Interviewer: How does an antibody grip a surface that mixes acidic side chains, polar amides and exposed aromatic rings? That is the problem posed by this site on a Peptidase S24-like protein from Lachnospiraceae.

The target sequence is: MDKVLEYTRLLEKSSDYRMGEVIPINVIRERKVYYEAVSAGNGSFLDSEDYEMYSSADIPEKADFGVYISGDSMEPLYHNRELIWIEQTEWLENGEIGIFYFDGNAYVKKFQNNRRGAYLVSLNKDYPPIPITESCSFKIFGRVLS

The starting Fv is: VH: QVQLQQSGPELVRPGASVKMSCKASGYTFTDYYMHWVKQRPGQALEWIGMINPDSGVATLNQKFRGKATLNVDKSSNTAYMQLSSLTSEDSAVYYCARLSSSEAYWGQGTTLTVSS VL: DIQMTQSPASLSASVGETVTITCRASENIEKFVTWYQQKQGKSPQLLVYNAAKLAEGVPSRFSGSGSGTQFSLKINSLQPEDFGGYFCQHLKIFTATFGGGTKLEVK

Folding the sequences together gives this model.
């Protein structure tokens, strides 16, 4: 692959590029992008082989991997087949959106911790909140960026 | 710039209670958990618990149930910790902290001395 | 409960030496380890997160490594300002666990 040509195209896409200015060269990043969130038995879908390698200067620096959204539970914010970027972490602040393992499946939900307890919440109100309990297999895979 | 400013040192007698404060600035106070940590002289850090400043809901390390009470005042961006039934084992530096997997902001610490 | 076992508890070294501090988790915690420096009388300062990522402003002579249950903090070419306390930490939703700490003293 011609890195000079690829770099030129990525530079032209930058909103900060201007003729005659010294602009730092954007770093081209490559990350795995998973087609669907399918978790392994130990709560890690990162063992899945159903992914593509994706290269772009537009990948956020903190991104560890990407996922294509499946379904409408995070409407209107995220749409079916939308590419979202994930920073791997086991920590979320209240109200942050993450990707979670719960009862054998992976979900994109909002984490909410209030007086009634801790919940995984869909932005689409047609989906009820999922309570978090100590007896459930529960894991945070990461935080949704941007 | 994120800053956590803690209240000054406390000298108290056994059996009393003490309330210390942690004033936050440089960020939206209600968006982040506030953690509390104990450190006796020459000892390791010990997690006391955390509080959701938006809801006021606290999660405590089981060791500190009945000892520590966490609260917030959203109008002043201030977190509070009360320690009750004080003994010499409670003599320590106490930190408030905003902790995540990629960032950490610590207060300067509040020294508590419990002495007869 | 996850336990973090840190070693050595105390370490003496000279300026210019390379030192390694280790931390072992009682169960697989992937890469979710944080390292702090704490100078005497001061609050902890973030050095390394996610096992190997340097925090903003941390000199490149610091490096972290490991995954699973075994983690290391390495300081190349020790400087006078590097002596003090060092701690590992694991942060998980609803809990934080600290290692027992390492006191790094100038020989």

Designer: It has to cover the rings while offering partners to the polar groups. In the starting model, VH and VL meet around the target loop running from T89 to N94. Numbering is sequential along each chain, and binder residues carry a VH or VL label. Every structure and binding effect here is computed, with nothing measured. Each candidate is compared with the template, the best design so far.

Interviewer: Would VH M50R with VH L99R hurt how this binder sticks to the target?

Designer: Yes, it's predicted to hurt badly. In the template, VH M50 in CDR-H2 rests against target W91, and VH L99 in CDR-H3 hydrogen-bonds to it through the backbone. The candidate has no reliable docking. Crowding charges around that ring may be costly, but neither edit is isolated.

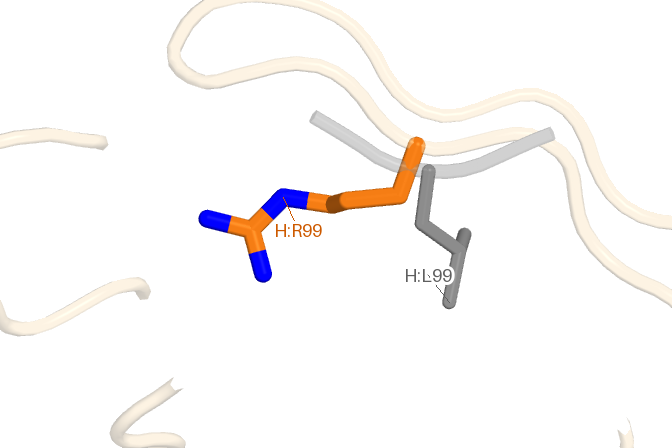
VH L99R, with no target residue near enough to draw; close-ups show old side chains gray, new ones orange and target residues blue. Dashes in these pictures mark polar contacts in a single prediction; some don't hold up in repeat predictions, and the text doesn't count them.

Interviewer: Would the candidate with VL K31N and VL F32L be expected to bind less well than the template?

Designer: Yes, much weaker binding is predicted. Both sit in CDR-L1, where VL F32 lies across target Q88, T89 and E90, while VL K31 has no consistent partner. The candidate finds no dependable position. Losing the broad ring is a plausible cause, though the lysine could matter too.

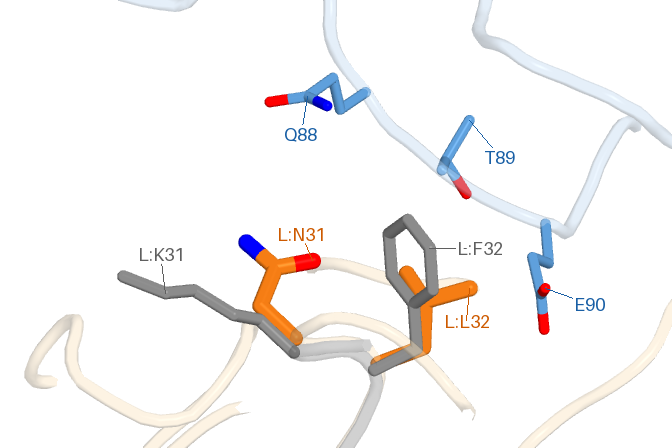
VL F32L and VL K31N overlaid on the template's pose, with target Q88, T89 and E90.

Interviewer: True or false: VH Y32A with VH N52D would boost affinity.

Designer: False; predicted affinity goes down. VH Y32 in CDR-H1 leans on target E93, and VH N52 in CDR-H2 touches target N94 and hydrogen-bonds to the N113 backbone. The new arrangement is uncertain. Alanine removes the ring and aspartate gives up the amide's hydrogen-bond donor, so either could be responsible.

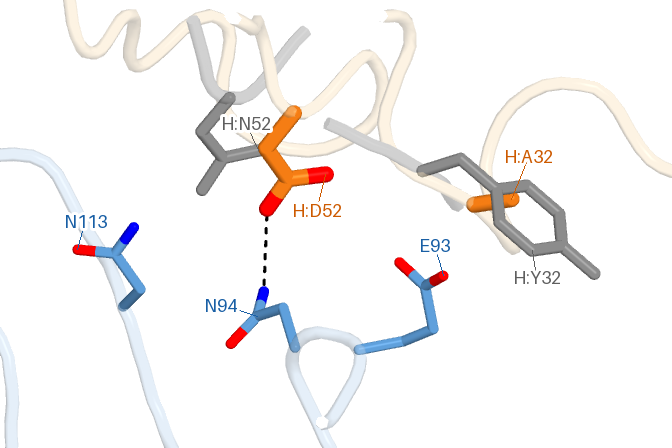
VH N52D and VH Y32A with target E93, N94 and N113.

Interviewer: Is binding preserved in the VH Y33K candidate?

Designer: No, it's predicted to be sharply reduced. VH Y33 in CDR-H1 nestles against target W91, E93 and N94, with a backbone hydrogen bond to E93 and another bond to N113. With lysine, no convincing complex emerges. A flexible, charged chain probably cannot replace a flat ring with a polar tip.

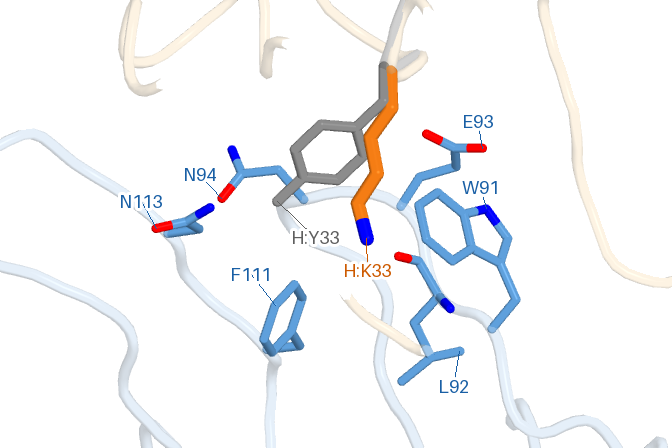
VH Y33K overlaid on the template's pose, with target W91 through N94, F111 and N113.

Interviewer: Would VH Y32R with VL I93Q hurt binding?

Designer: No, it's predicted to help, actually, and this becomes the template. VH R32 lies against target E93 as tyrosine does. In CDR-L3, VL Q93 retains isoleucine's backbone-to-backbone bond with target E90 and its packing against W91, L92, F111 and I140, and adds a hydrogen bond to the L92 backbone. VH Y33 also gains packing against target N113. The credit can't be divided between the edits.

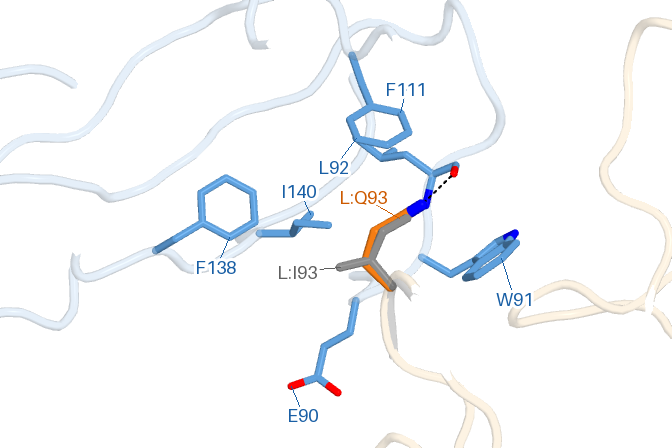
VL I93Q with target E90, W91, L92, F111, F138 and I140.

Interviewer: Would the VH H35E candidate be expected to bind less well than the template?

Designer: Yes, far weaker binding is expected. VH H35 in CDR-H1 sits against target W91, and with glutamate the complex cannot be placed with confidence. A carboxylate beside the tryptophan would likely shed water without gaining a charged partner.

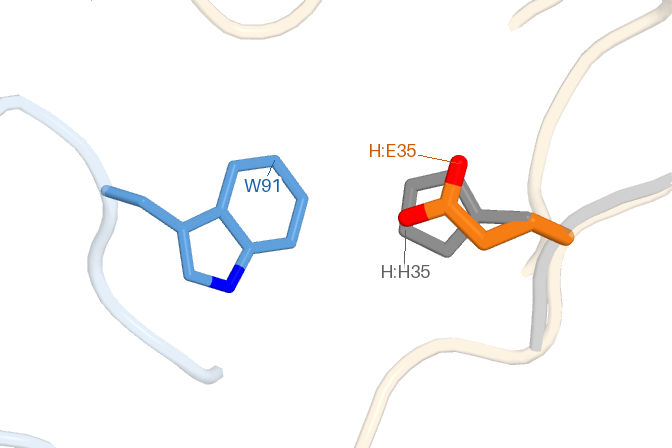
VH H35E overlaid on the template's pose, with target W91.

Interviewer: True or false: VL H90R would boost affinity.

Designer: True, predicted affinity goes up, and the edit is carried forward. This CDR-L3 position trades a hydrogen bond with target E90 for a salt bridge. An unfavorable approach between VL E30 and that same glutamate also disappears. Arginine's long reach and steady positive charge seem well suited to this acidic spot.

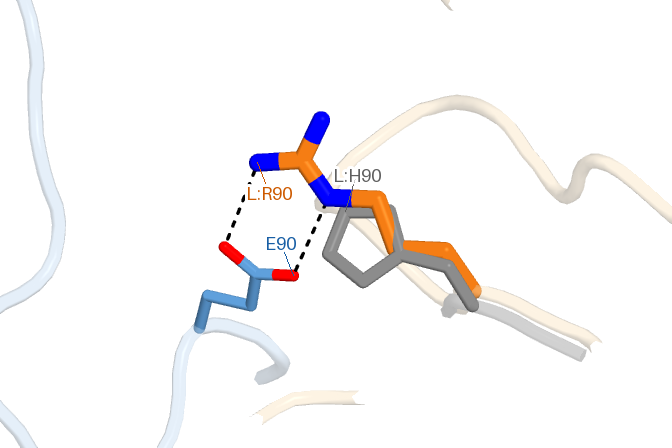
VL H90R with target E90.

Interviewer: Is binding preserved with VH R32Y and VH S55E?

Designer: Preserved and improved, according to the prediction, so both edits enter the template. VH 32 returns to tyrosine, still against target E93. In CDR-H2, VH S55 only grazes target N113, N114 and R115, whereas glutamate settles against N114 and makes a backbone hydrogen bond to R115. No salt bridge appears. The added contacts suggest VH E55 contributes, but the reversion may as well.

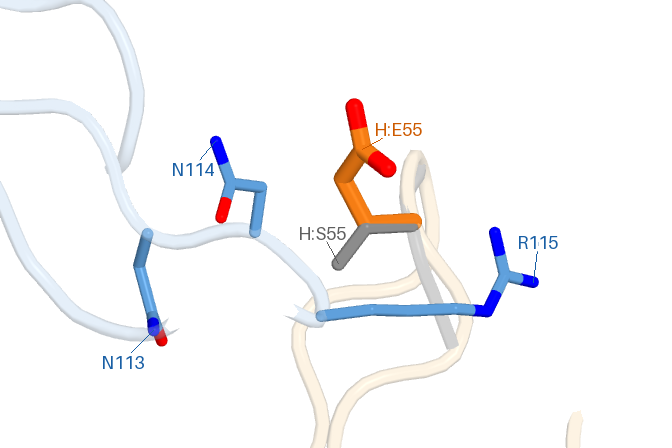
VH S55E with target N113, N114 and R115.

Interviewer: Would VL R90Q hurt binding?

Designer: Yes, it's predicted to hurt severely. Glutamine cannot form the salt bridge to target E90, and the docking becomes unreliable. Hydrogen-bonding ability alone seems insufficient here. Arginine is positive and histidine can become so, while glutamine stays neutral.

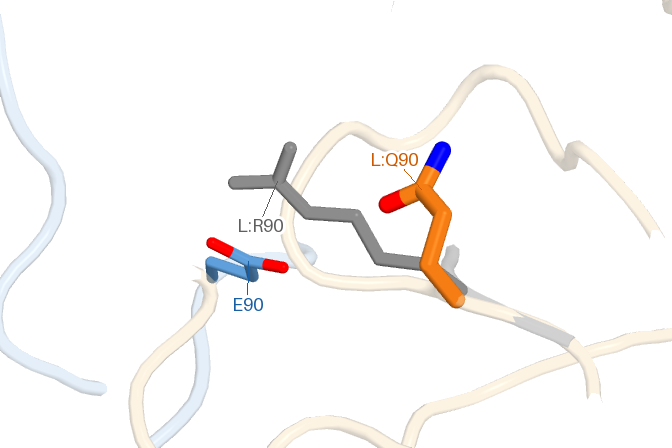
VL R90Q overlaid on the template's pose, with target E90.

Interviewer: Is the VH Y33L candidate predicted to bind less well than the template?

Designer: Yes, much weaker binding is predicted. The tyrosine now touches target W91, E93, N94, F111 and N113 and keeps its hydrogen bonds, while leucine yields no trustworthy complex. Since lysine also fares poorly, the position probably needs tyrosine's ring, its hydroxyl or both.

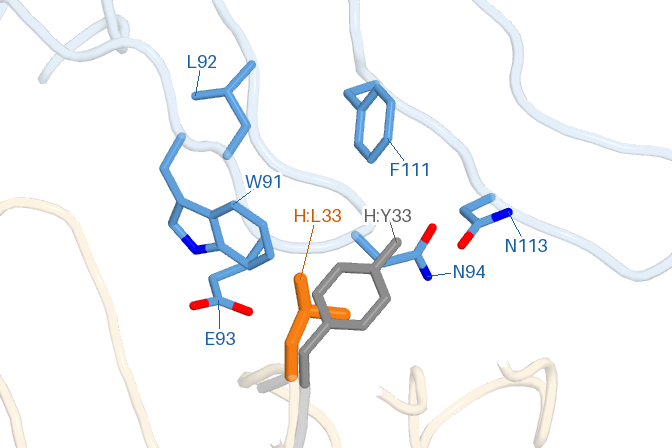
VH Y33L overlaid on the template's pose, with target W91 through N94, F111 and N113.

Interviewer: True or false: VH N52Y with VH L99K would boost affinity.

Designer: False; computed affinity goes down. VH Y52 still meets target N94 but lacks the bond to the N113 backbone. VH 99 only brushes target W91 and E93, whether leucine or lysine. VH Y33 loses packing against target F111 and N113, although VL N50 gains a bond to the Q88 backbone. The larger ring may disturb its neighbors, but the lysine could share the blame.

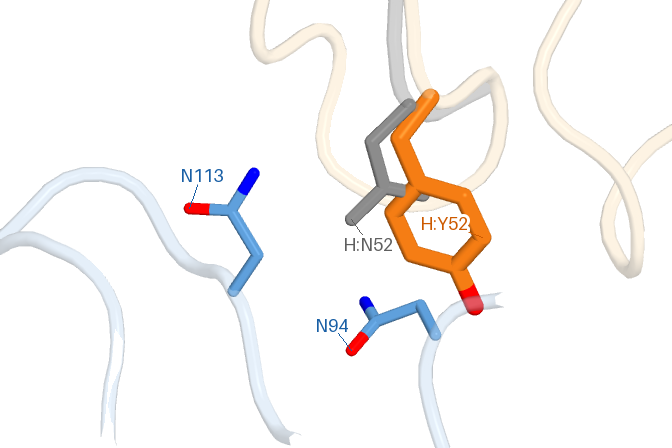
VH N52Y with target N94 and N113.

Interviewer: Is binding preserved in the VL Q93V candidate?

Designer: Yes, essentially preserved in the prediction, and the template stays. Valine keeps the backbone bond to target E90 and the packing against W91, L92, F111 and I140. It drops glutamine's hydrogen bond to the L92 backbone, which therefore appears dispensable.

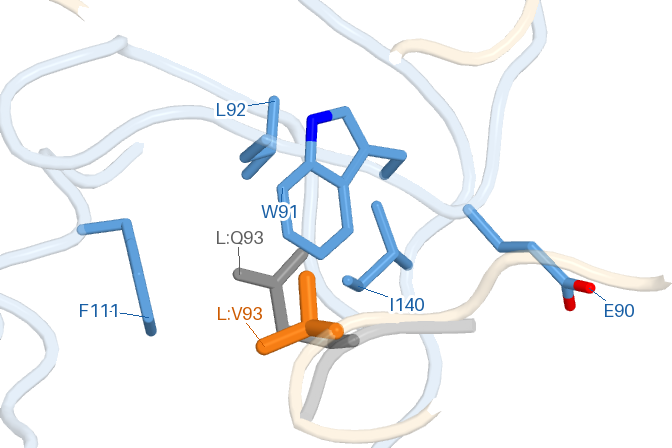
VL Q93V with target E90, W91, L92, F111 and I140.

Interviewer: Would VL N50T with VL Q93L hurt binding?

Designer: No, no real effect is predicted, so the template is unchanged. VL N50 in CDR-L2 has only a faint contact with target Q88, and threonine has no regular partner. VL K31 also stops packing against Q88. VL L93 behaves like valine, keeping the backbone bond and packing without the bond to target L92. This position seems to accept several side chains.

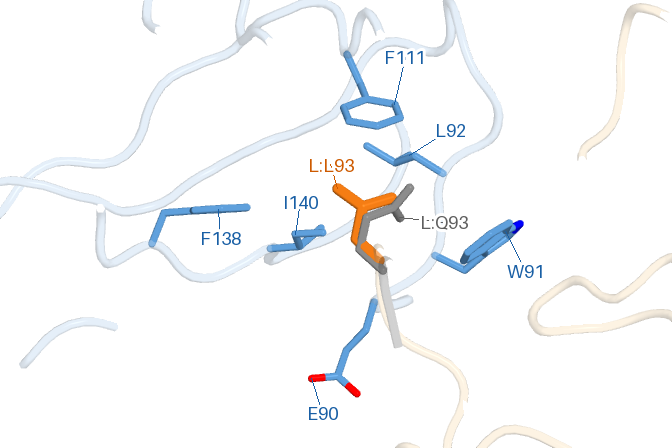
VL Q93L with target E90, W91, L92, F111, F138 and I140.

Interviewer: Would the VH V57L candidate be expected to bind less well than the template?

Designer: Yes, weaker binding is expected. This CDR-H2 contact shifts from target N114 and R115 to N113 and N114. VH Y33 loses packing against target F111 and N113, and VL F94 loses target A118. New hydrogen bonds, from VH S102 to target E87 and VL N50 to the Q88 backbone, don't compensate. The longer side chain may nudge the whole interface.

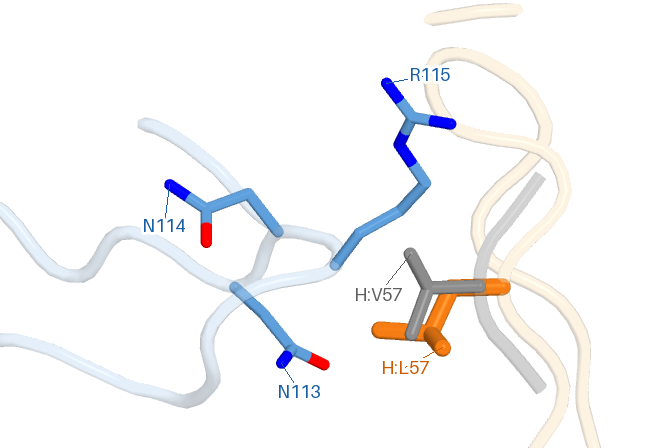
VH V57L with target N113, N114 and R115.

Interviewer: True or false: VH Y33L with VL F94L would boost affinity.

Designer: False; predicted affinity falls steeply. The pair removes the central tyrosine and the CDR-L3 ring that covers target F111 and A118, leaving no credible docking. VH Y33L is already very damaging alone, so this says little about VL F94L.

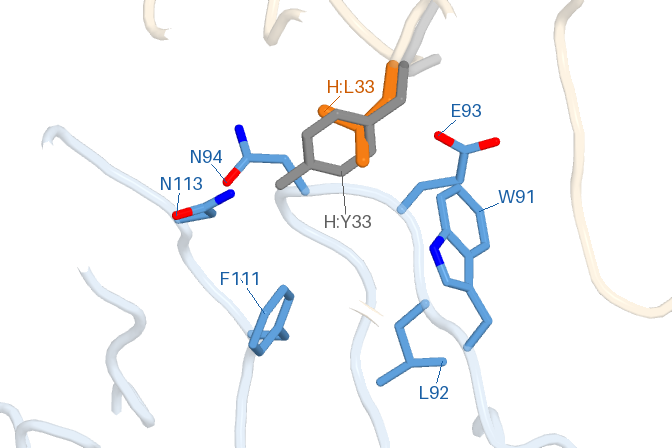
VH Y33L with target W91 through N94, F111 and N113.

Interviewer: Is binding preserved with VH L99E and VH S102P?

Designer: No, it's greatly reduced in the model. In CDR-H3, VH E99 gains a backbone bond to target W91, and VH P102 skims target K62 and E87, where serine skims only E87. VL N50 gains its bond to the Q88 backbone. However, VH S101 loses its hydrogen bond to target T89, VH Y33 its packing on F111, and VL K92 its packing on E90. Proline may reshape the loop, or glutamate may be unwelcome near an acidic surface.

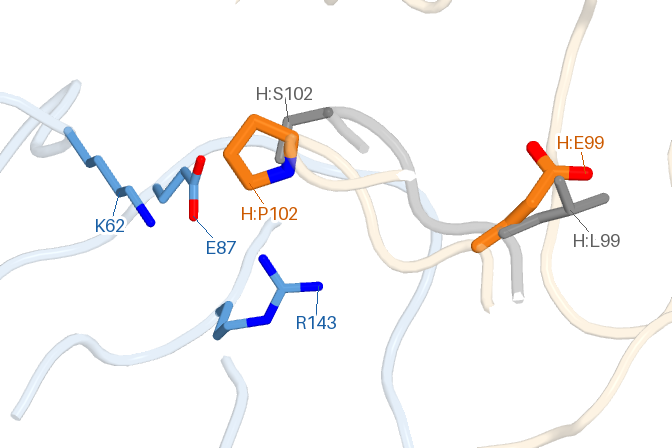
VH L99E and VH S102P with target K62, E87 and R143.

Interviewer: Would VH L99I with VL L91G hurt binding?

Designer: Yes, it's predicted to hurt. VH I99 remains as peripheral as leucine. In CDR-L3, VL L91 presses against target W91, whereas glycine merely grazes E90. VL Q93 loses packing against target L92, and VL E30 again nears the like-charged E90, although VL N50 bonds to the Q88 backbone. Uncovering the tryptophan is the likelier cause, but it isn't isolated.

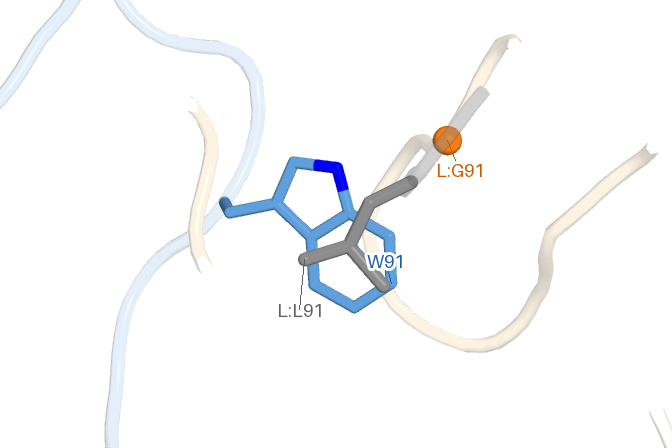
VL L91G with target W91.

Interviewer: Which design comes out best overall?

Designer: The template carrying VH S55E, VL H90R and VL I93Q, with VH 32 back at tyrosine. It is predicted to bind far better than the start, with a confidently modelled interface.

Its sequence is: VH: QVQLQQSGPELVRPGASVKMSCKASGYTFTDYYMHWVKQRPGQALEWIGMINPDEGVATLNQKFRGKATLNVDKSSNTAYMQLSSLTSEDSAVYYCARLSSSEAYWGQGTTLTVSS VL: DIQMTQSPASLSASVGETVTITCRASENIEKFVTWYQQKQGKSPQLLVYNAAKLAEGVPSRFSGSGSGTQFSLKINSLQPEDFGGYFCQRLKQFTATFGGGTKLEVK

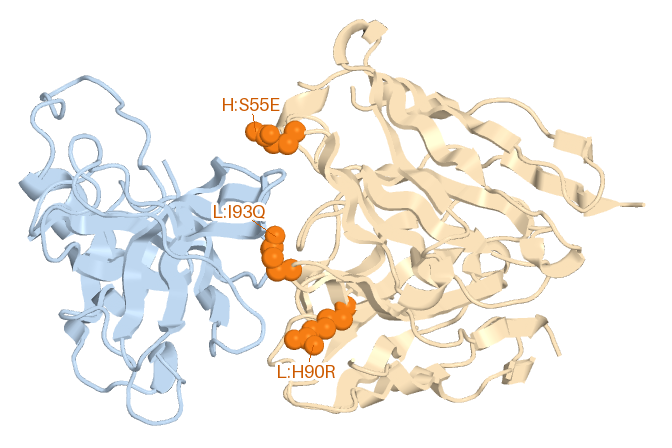
The final complex, with the target pale blue, the binder pale orange and side chains that differ from the start as orange spheres.

Interviewer: What does this target want from a binder?

Designer: The predictions favor surrounding target W91 with rings and nonpolar side chains: VH Y33, VH H35, VH M50 and VL L91. They favor tyrosine at VH 33, reaching toward target N113, and arginine at VL 90, paired with target E90. VL 93 supplies a backbone bond and packing, with glutamine, valine and leucine looking comparable.

Along target N113 to R115, compact VH V57 is preferred to leucine. The best design also has an amide at VH 52, glutamate at VH 55 and rings at VL 32 and VL 94, though their separate contributions are unresolved. At the rim, VL E30 and VL K31 form salt bridges with target K139 and D64.

The predictions argue against replacing VH Y33 with lysine or leucine, putting an acid at VH 35 and swapping VL R90 for glutamine. Paired edits also suggest caution about charges at VH 50 or VH 99, proline at VH 102 and stripping away the side chains that cover target W91.